A minibinder against ribonuclease H from Bartonella quintana

Target ribonuclease H: MLNQQKVVEIYTDGACSGNPGVGGWGAILRWNGHERELYSGEVQTTNNRMELMAAICALKVLKEACSVDLYTDSVYVRNGISLWLERWKMNNWRTTSKKTVKNIELWKALEDVCSLHTIRWHWVKGHAGHPDNERADALARKAITEYRKNGYFSA

Starting binder, 69 residues: QPRNLSLEELRRELKERIRRGEISSPNAAVRFVAENAPGNIEEGLRLLVRMGVISESDMEDHLQPEREQ

Modelled complex:
């Protein structure tokens, strides 16, 4: 066991088959030669909510503080992490027009789990050339397919 | 070289790149609009909604911070 934080790679993706509609999320966690696949979904959701859920749920699995390399192609997550989140926190999670920030419960959940770890975000440009993000996409779509077949999301 | 496609140019390029599989996800489509038509982001996102590539809610998610200050 190293004396430093455990290093984990996480690959996430979200999918939604409607507009809005049934959605799924997928994640792959890799550390020290081991892998874990996660996936689930929601009956009435959107692509952006599933992108957030993928990151939240993958990070929640970590049982101790980790050094995380997190890979996502979500522009929504990128803009939130890179541009919007700090401003929202400073403004008590309200927009300039005094509306509640959209998806606030998921953004708060993401911030909470992120605070437990050291996270390096990798903003990938689509799935082409990124086999592990393609696998995460397949898991997200698998969640949707299983729901349509069985009537529930399995874990 | 930065581009700022007109809405007509954006529509044409989106349709062609989607057809060829170069844009194969909602995230890739949004990124293309933001990078290649920054002067027309809202209109570009509305186009993606009309094409069925993203939802109205997803478009609003992206635009909420843009309509502030």
């Amino acid at each position: 066991m190293l004396n430093q934080q455990k290093v984990v790679e996480i690959y996430t993706d979200g999918a939604c088959s409607g507009n809005p509609g049934v959605g799924g999320w997928g994640a792959i966690l890799r550390w020290n030669g081991h892998e874990r696949e996660l996936y689930s979904g929601e009956v009435q959701t959107t692509n952006n909510r599933m992108e957030l859920m993928a990151a939240i749920c993958a990070l929640k699995v970590l049982k101790e503080a980790c050094s995380v390399d997190l890979y996502t192609d979500s522009v929504y997550v990128r803009n939130g992490i890179s541009l919007w989140l700090e401003r929202w926190k400073m403004n008590n999670w309200r927009t300039t027009s005094k509306k509640t920030v959209k998806n606030i419960e998921l953004w708060k959940a993401l911030e909470d789990v992120c605070s437990l770890h050291t996270i390096r975000w990798h903003w990938v440009k689509g799935h082409a050339g990124h086999p592990d993000n393609e696998r995460a996409d397949a898991l997200a779509r698998k969640a949707i397919t299983e729901y349509r077949k069985n009537g529930y999301f399995s874990a | 070289q930065p581009r700022n496609l007109s809405l007509e140019e954006l529509r044409r390029e989106l349709k062609e790149r989607i057809r060829r599989g170069e844009i194969s996800s909602p995230n890739a489509a949004v990124r293309f609009v933001a990078e290649n038509a920054p002067g027309n982001i809202e209109e570009g996102l509305r186009l993606l909604v009309r094409m069925g590539v993203i939802s109205e809610s997803d478009m609003e998610d992206h635009l909420q911070p843009e309509r502030e200050q």

The site on the target had a polar stretch, including Asn19, Thr46, Asn47, Asn48, Glu51 and Asp73, and a more hydrophobic patch around Val75, Tyr76 and Trp84, bordered by the loop from Thr95 to Asn103. The binder met it mainly with its second and fourth helices. All structures and binding outcomes here were computed, not measured.

Round 1 changed binder aspartate 61 to isoleucine and proline 65 to tryptophan, both in helix 4. Asp61 had hydrogen-bonded to target Asn48 and Asn103, leaned on Tyr76 and formed a salt bridge with Lys102, while Pro65 had rested on target Trp84. The variant was predicted to be strongly affinity-lowering, with no reliable bound arrangement. Lost polar bonds or added bulk could have been responsible.

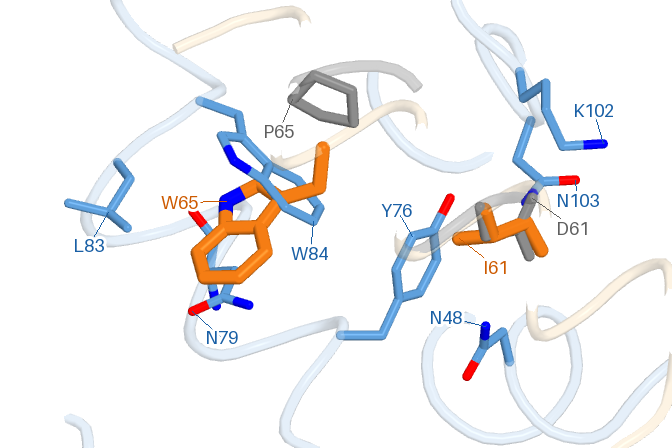
Aspartate 61 to isoleucine and proline 65 to tryptophan, overlaid on the earlier pose, with old side chains gray, new ones orange and target residues, including Asn48 and Trp84, blue. These views use one predicted model apiece and draw its polar contacts as dashes; the discussion ignores those that don't recur across predictions.

Round 2 swapped aspartate 58 to alanine and aspartate 61 to leucine. Both aspartates had hydrogen-bonded to target Asn48, with Asp58 also reaching its backbone. According to the structural model, the pair greatly decreased binding. No convincing complex emerged, probably because hydrocarbon side chains cannot supply those bonds.

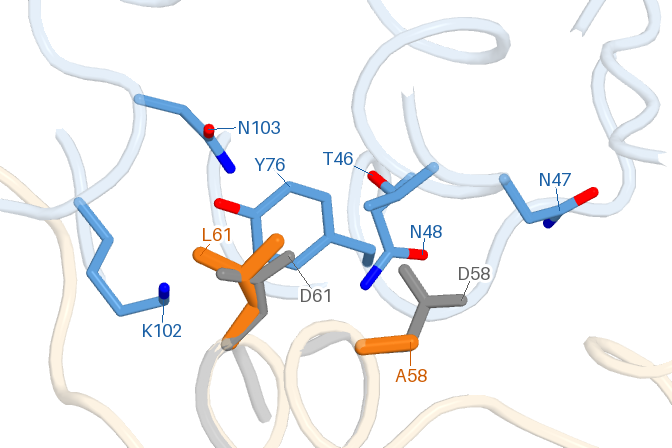
Aspartate 58 to alanine and aspartate 61 to leucine, overlaid on the earlier pose near target Asn48 and Tyr76.

Round 3 changed asparagine 4 to aspartate in a loop and lysine 15 to arginine in helix 1, neither in regular contact with the target. Predicted binding held steady. The new residues also stayed out of the interface, and although binder Glu68 gained a hydrogen bond to the target's Ser97 backbone, the starting sequence remained the working design.

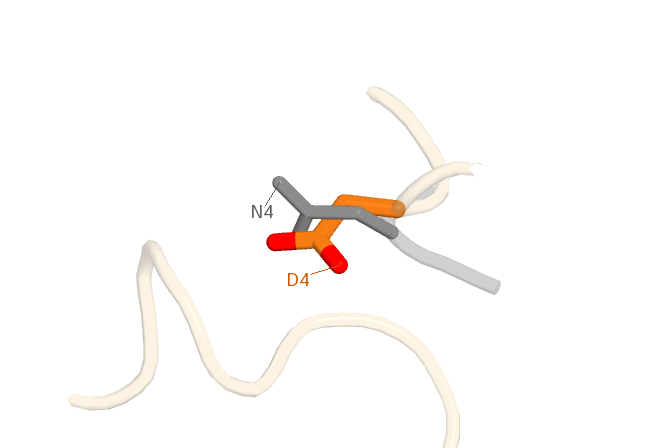
Asparagine 4 to aspartate, with no target residue near enough to draw.

Round 4 changed only aspartate 58, the partner of target Asn48, to asparagine. The binder was expected to hold on far more loosely than the working design, and it could not be placed with confidence. Asparagine is nearly the same size, so the negative charge, or the pair of hydrogen-bond-accepting oxygens, seemed to matter.

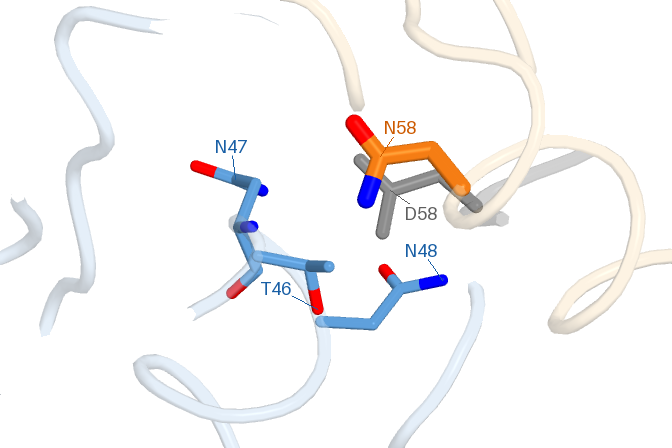
Aspartate 58 to asparagine, overlaid on the earlier pose beside target Thr46, Asn47 and Asn48.

Round 5 swapped serine 55 to alanine and serine 57 to glutamine. Ser55, in the loop before helix 4, had lain against target Asn19, and Ser57 had grazed target Thr46 and Lys102. The variant was predicted to be affinity-enhancing and became the working design. Ala55 kept the Asn19 contact and Gln57 settled against Thr46, while binder Asp61 lost its packing and salt bridge with target Lys102. Glutamine's longer reach may have helped, but neither swap was tested alone.

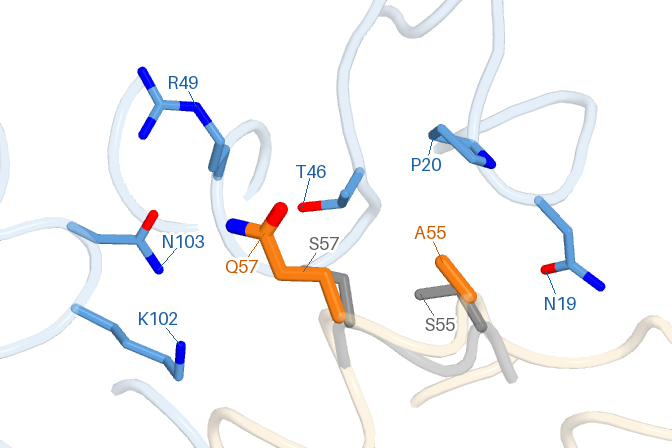
Serine 55 to alanine and serine 57 to glutamine, near target Asn19, Thr46 and Lys102.

Round 6 changed aspartate 61 to phenylalanine and glutamine 64 to threonine. Asp61 had still bonded to target Asn48 and Asn103, and Gln64 had lain along target Thr95 and Lys102. In the model, binding fell sharply and no dependable pose remained. The ring could not replace the aspartate's bonds, and threonine may have been too short to reach the target loop.

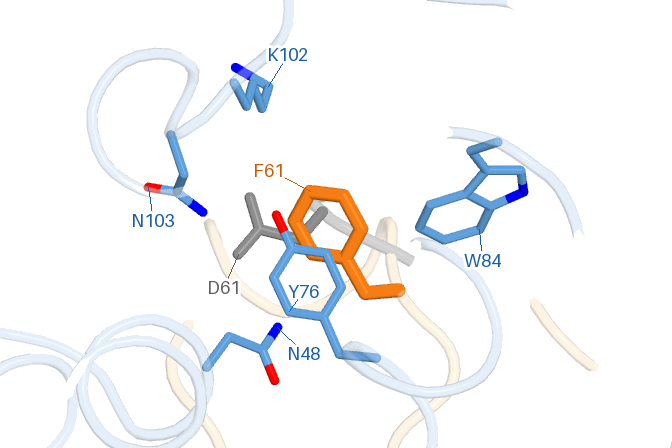
Aspartate 61 to phenylalanine, overlaid on the earlier pose among target Asn48, Tyr76 and Asn103.

Round 7 swapped proline 65, then touching target Trp84 and Trp88, to methionine. Predicted binding was much higher, and the swap was carried forward. Met65 touched both tryptophans and added target Tyr76 and Asn79. Elsewhere, binder Gly52, Gln64 and Glu68 gained contacts with target Asn19, Val101 and Thr96, respectively. The flexible, nonpolar chain probably filled the aromatic pocket better, and removing proline may also have relaxed the helix.

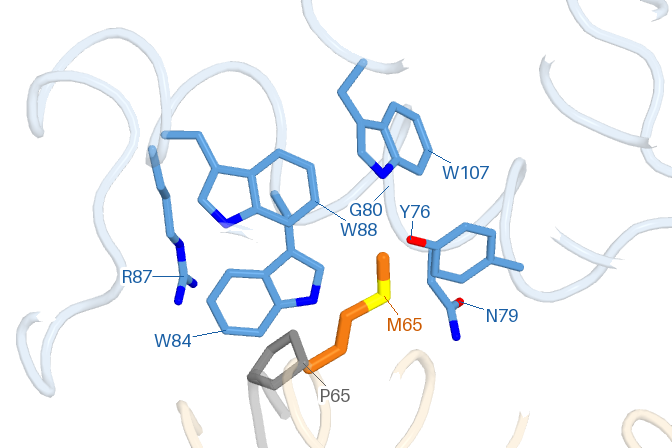
Proline 65 to methionine, among target Tyr76, Asn79, Trp84 and Trp88.

Round 8 changed alanine 34 to glutamate in helix 2 and glutamate 66 to tyrosine in helix 4. Neither had made lasting contact with the target. The modelled binder held on more tightly than the working design, and both swaps were kept. Glu34 formed a salt bridge with target Arg78 and a hydrogen bond with Asn79, whereas Tyr66 only brushed target Val75 and Asn79. Binder Asp58 added contacts with target Thr46 and Asn47, and Met65 with target Gly80. The new charge pair was a plausible contributor, though the two swaps were never separated.

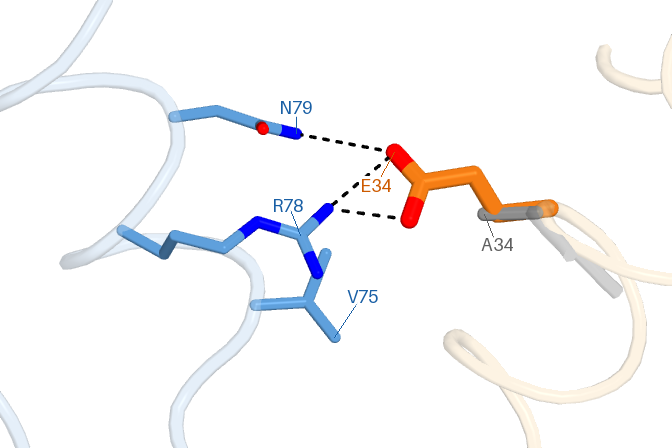
Alanine 34 to glutamate, beside target Val75, Arg78 and Asn79.

Round 9 swapped asparagine 27 to lysine and arginine 31 to methionine, both in helix 2. Asn27 had hydrogen-bonded to target Asn47, Glu51 and Asp73. Arg31 had bonded to the target's Asp73 backbone and lain against its Val75 and Lys125. The variant was computed to be strongly affinity-lowering and lacked a credible pose. Either swap could have disrupted the polar network around Asp73.

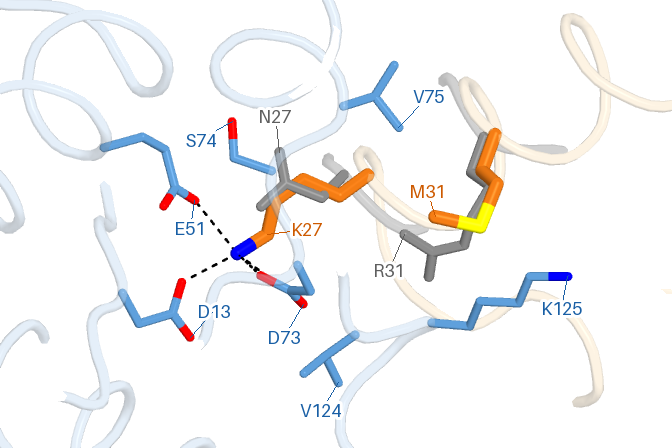
Asparagine 27 to lysine and arginine 31 to methionine, near target Glu51, Asp73 and Lys125.

Round 10 changed asparagine 27 to glutamate alone, within that same network. According to the structural model, binding decreased greatly, leaving no trustworthy complex. The target's Glu51 and Asp73 probably repelled the new acid. Since the lysine variant also fared badly, albeit with a second swap, the position may need a small, neutral group that both donates and accepts hydrogen bonds.

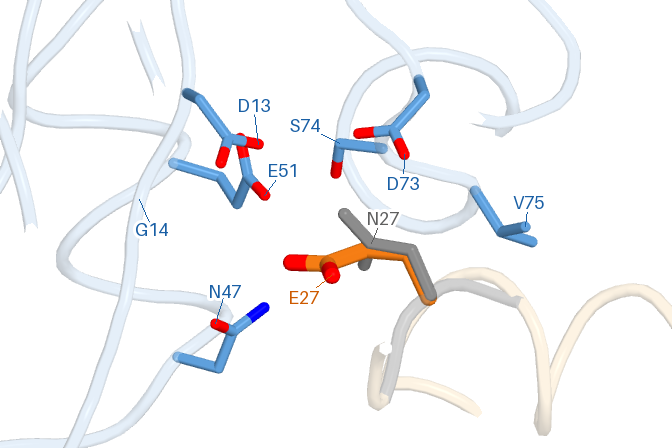
Asparagine 27 to glutamate, overlaid on the earlier pose near target Asp13, Asn47, Glu51 and Asp73.

Round 11 swapped aspartate 61, with its bonds to target Asn48 and Asn103, to asparagine. Predicted binding was much lower. Asn61 merely skimmed target Lys102, and hydrogen bonds from binder Ala55 to target Asn19 and from binder Asp58 to target Asn48 also disappeared. The carboxylate apparently helped hold the neighboring stretch in place.

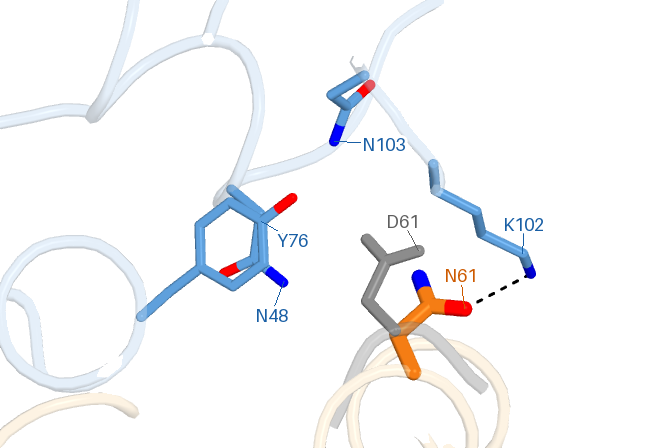
Aspartate 61 to asparagine, with target Asn48, Tyr76, Lys102 and Asn103.

Round 12 changed proline 26 to tyrosine and aspartate 58 to glycine. Pro26, in helix 2, had rested on target Asn47, and Asp58 had bonded to target Thr46 and Asn48 and the backbones of Asn47 and Asn48. The binder was predicted to grip far more loosely than the working design, and its placement was uncertain. Glycine removed the bonding side chain, and tyrosine may have added crowding.

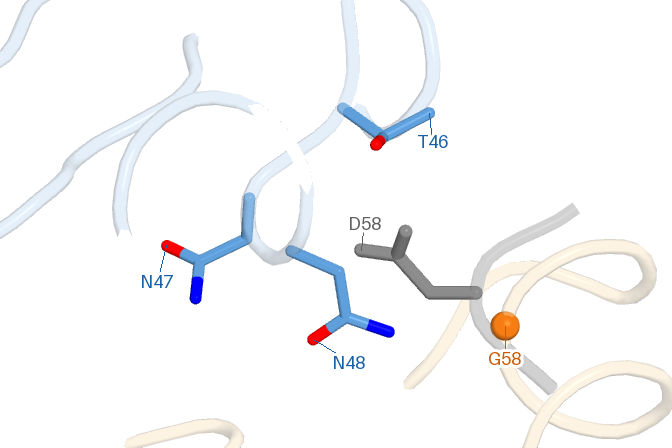
Aspartate 58 to glycine, beside target Thr46, Asn47 and Asn48.

Round 13 swapped aspartate 58 to glutamate, at that same cluster, and glutamate 68 to serine. Glu68, in the binder's tail, had touched target Trp84 and hydrogen-bonded to Thr95 and Thr96. The variant was predicted to be affinity-lowering. Glu58 kept the bonds to the target's Asn47 and Asn48 backbone and reached Asn19, but lost those to the Thr46 and Asn48 side chains. Ser68 retained only Trp84. Keeping the charge at 58 may have preserved the pose, while either change in length could explain the decline.

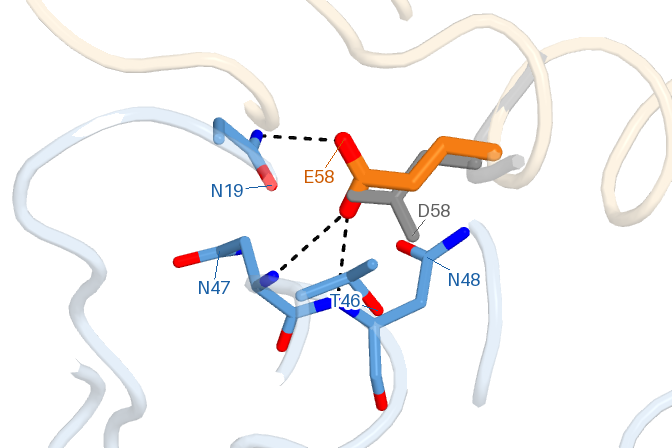
Aspartate 58 to glutamate, with target Asn19, Thr46, Asn47 and Asn48.

Round 14 changed glutamate 35 to arginine and aspartate 61 to alanine. Glu35, in helix 2, had formed a salt bridge with target Lys125, and Asp61 had linked target Asn48 and Asn103. The model showed a large decrease in binding and no well-defined complex. Arginine would face a like charge and alanine could make neither bond, so both may have contributed.

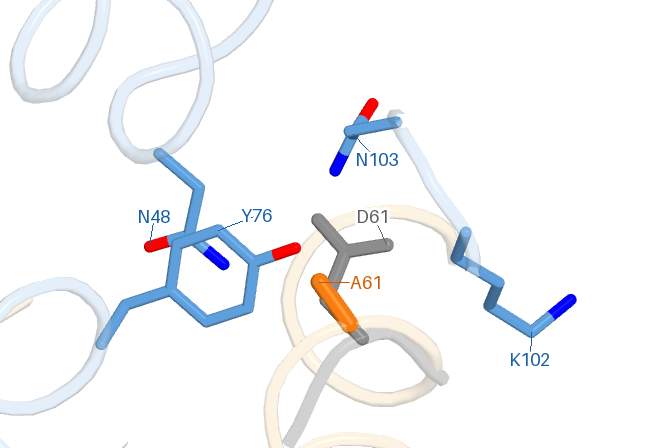
Aspartate 61 to alanine, overlaid on the earlier pose near target Asn48, Tyr76 and Asn103.

Round 15 swapped valine 53 to histidine and aspartate 58 to histidine. Val53, in a loop, had just reached target Asn19, while Asp58 had engaged target Thr46 through Asn48. Computed binding was far lower, without a secure pose. Histidine probably could not mimic a carboxylate against the backbone amides at the start of that target helix, though the effect of His53 remained unknown.

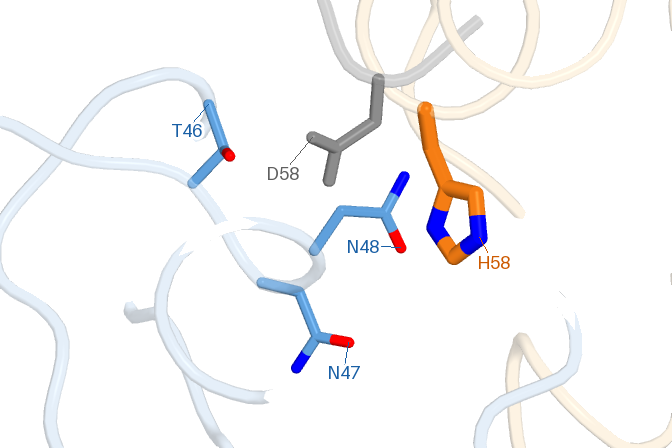
Aspartate 58 to histidine, beside target Thr46, Asn47 and Asn48.

Round 16 changed aspartate 61 to glutamine, where it had bonded to target Asn48 and Asn103 and leaned on Tyr76. The binder was expected to hold on much more loosely than the working design, and no reliable contacts could be read. With both amides faring poorly, polarity alone seemed unable to replace the carboxylate.

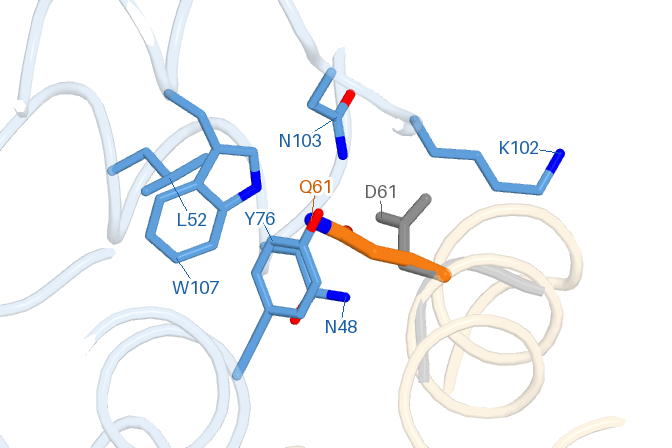
Aspartate 61 to glutamine, overlaid on the earlier pose near target Asn48, Tyr76 and Asn103.

The best design was the one from round 8, carrying Glu34, Ala55, Gln57, Met65 and Tyr66. Its interface was confidently modelled, and it was predicted to bind far better than the start.

Final binder: QPRNLSLEELRRELKERIRRGEISSPNAAVRFVEENAPGNIEEGLRLLVRMGVIAEQDMEDHLQMYREQ

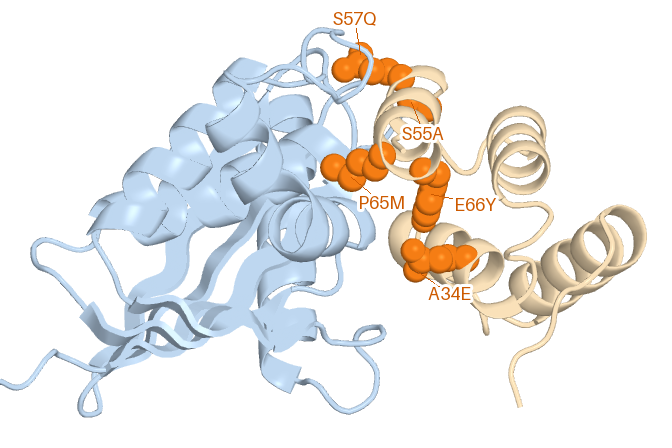
The final complex, with the target pale blue, the binder pale orange and side chains that differ from the start as orange spheres.

The predictions favored a binder with three polar anchors: aspartate at 58 against target Thr46 through Asn48, aspartate at 61 between target Asn48 and Asn103, and asparagine at 27 beside target Glu51 and Asp73. They also favored a flexible hydrophobic side chain, methionine, at 65 in the target's tyrosine and tryptophan pocket. Glutamate at 34 facing target Arg78 and glutamine at 57 on target Thr46 looked useful too, though they were tested only alongside Tyr66 and Ala55, respectively. The predictions argued against removing either aspartate's charge, even with a similar amide, and against placing glutamate at 27 beside the target's acids.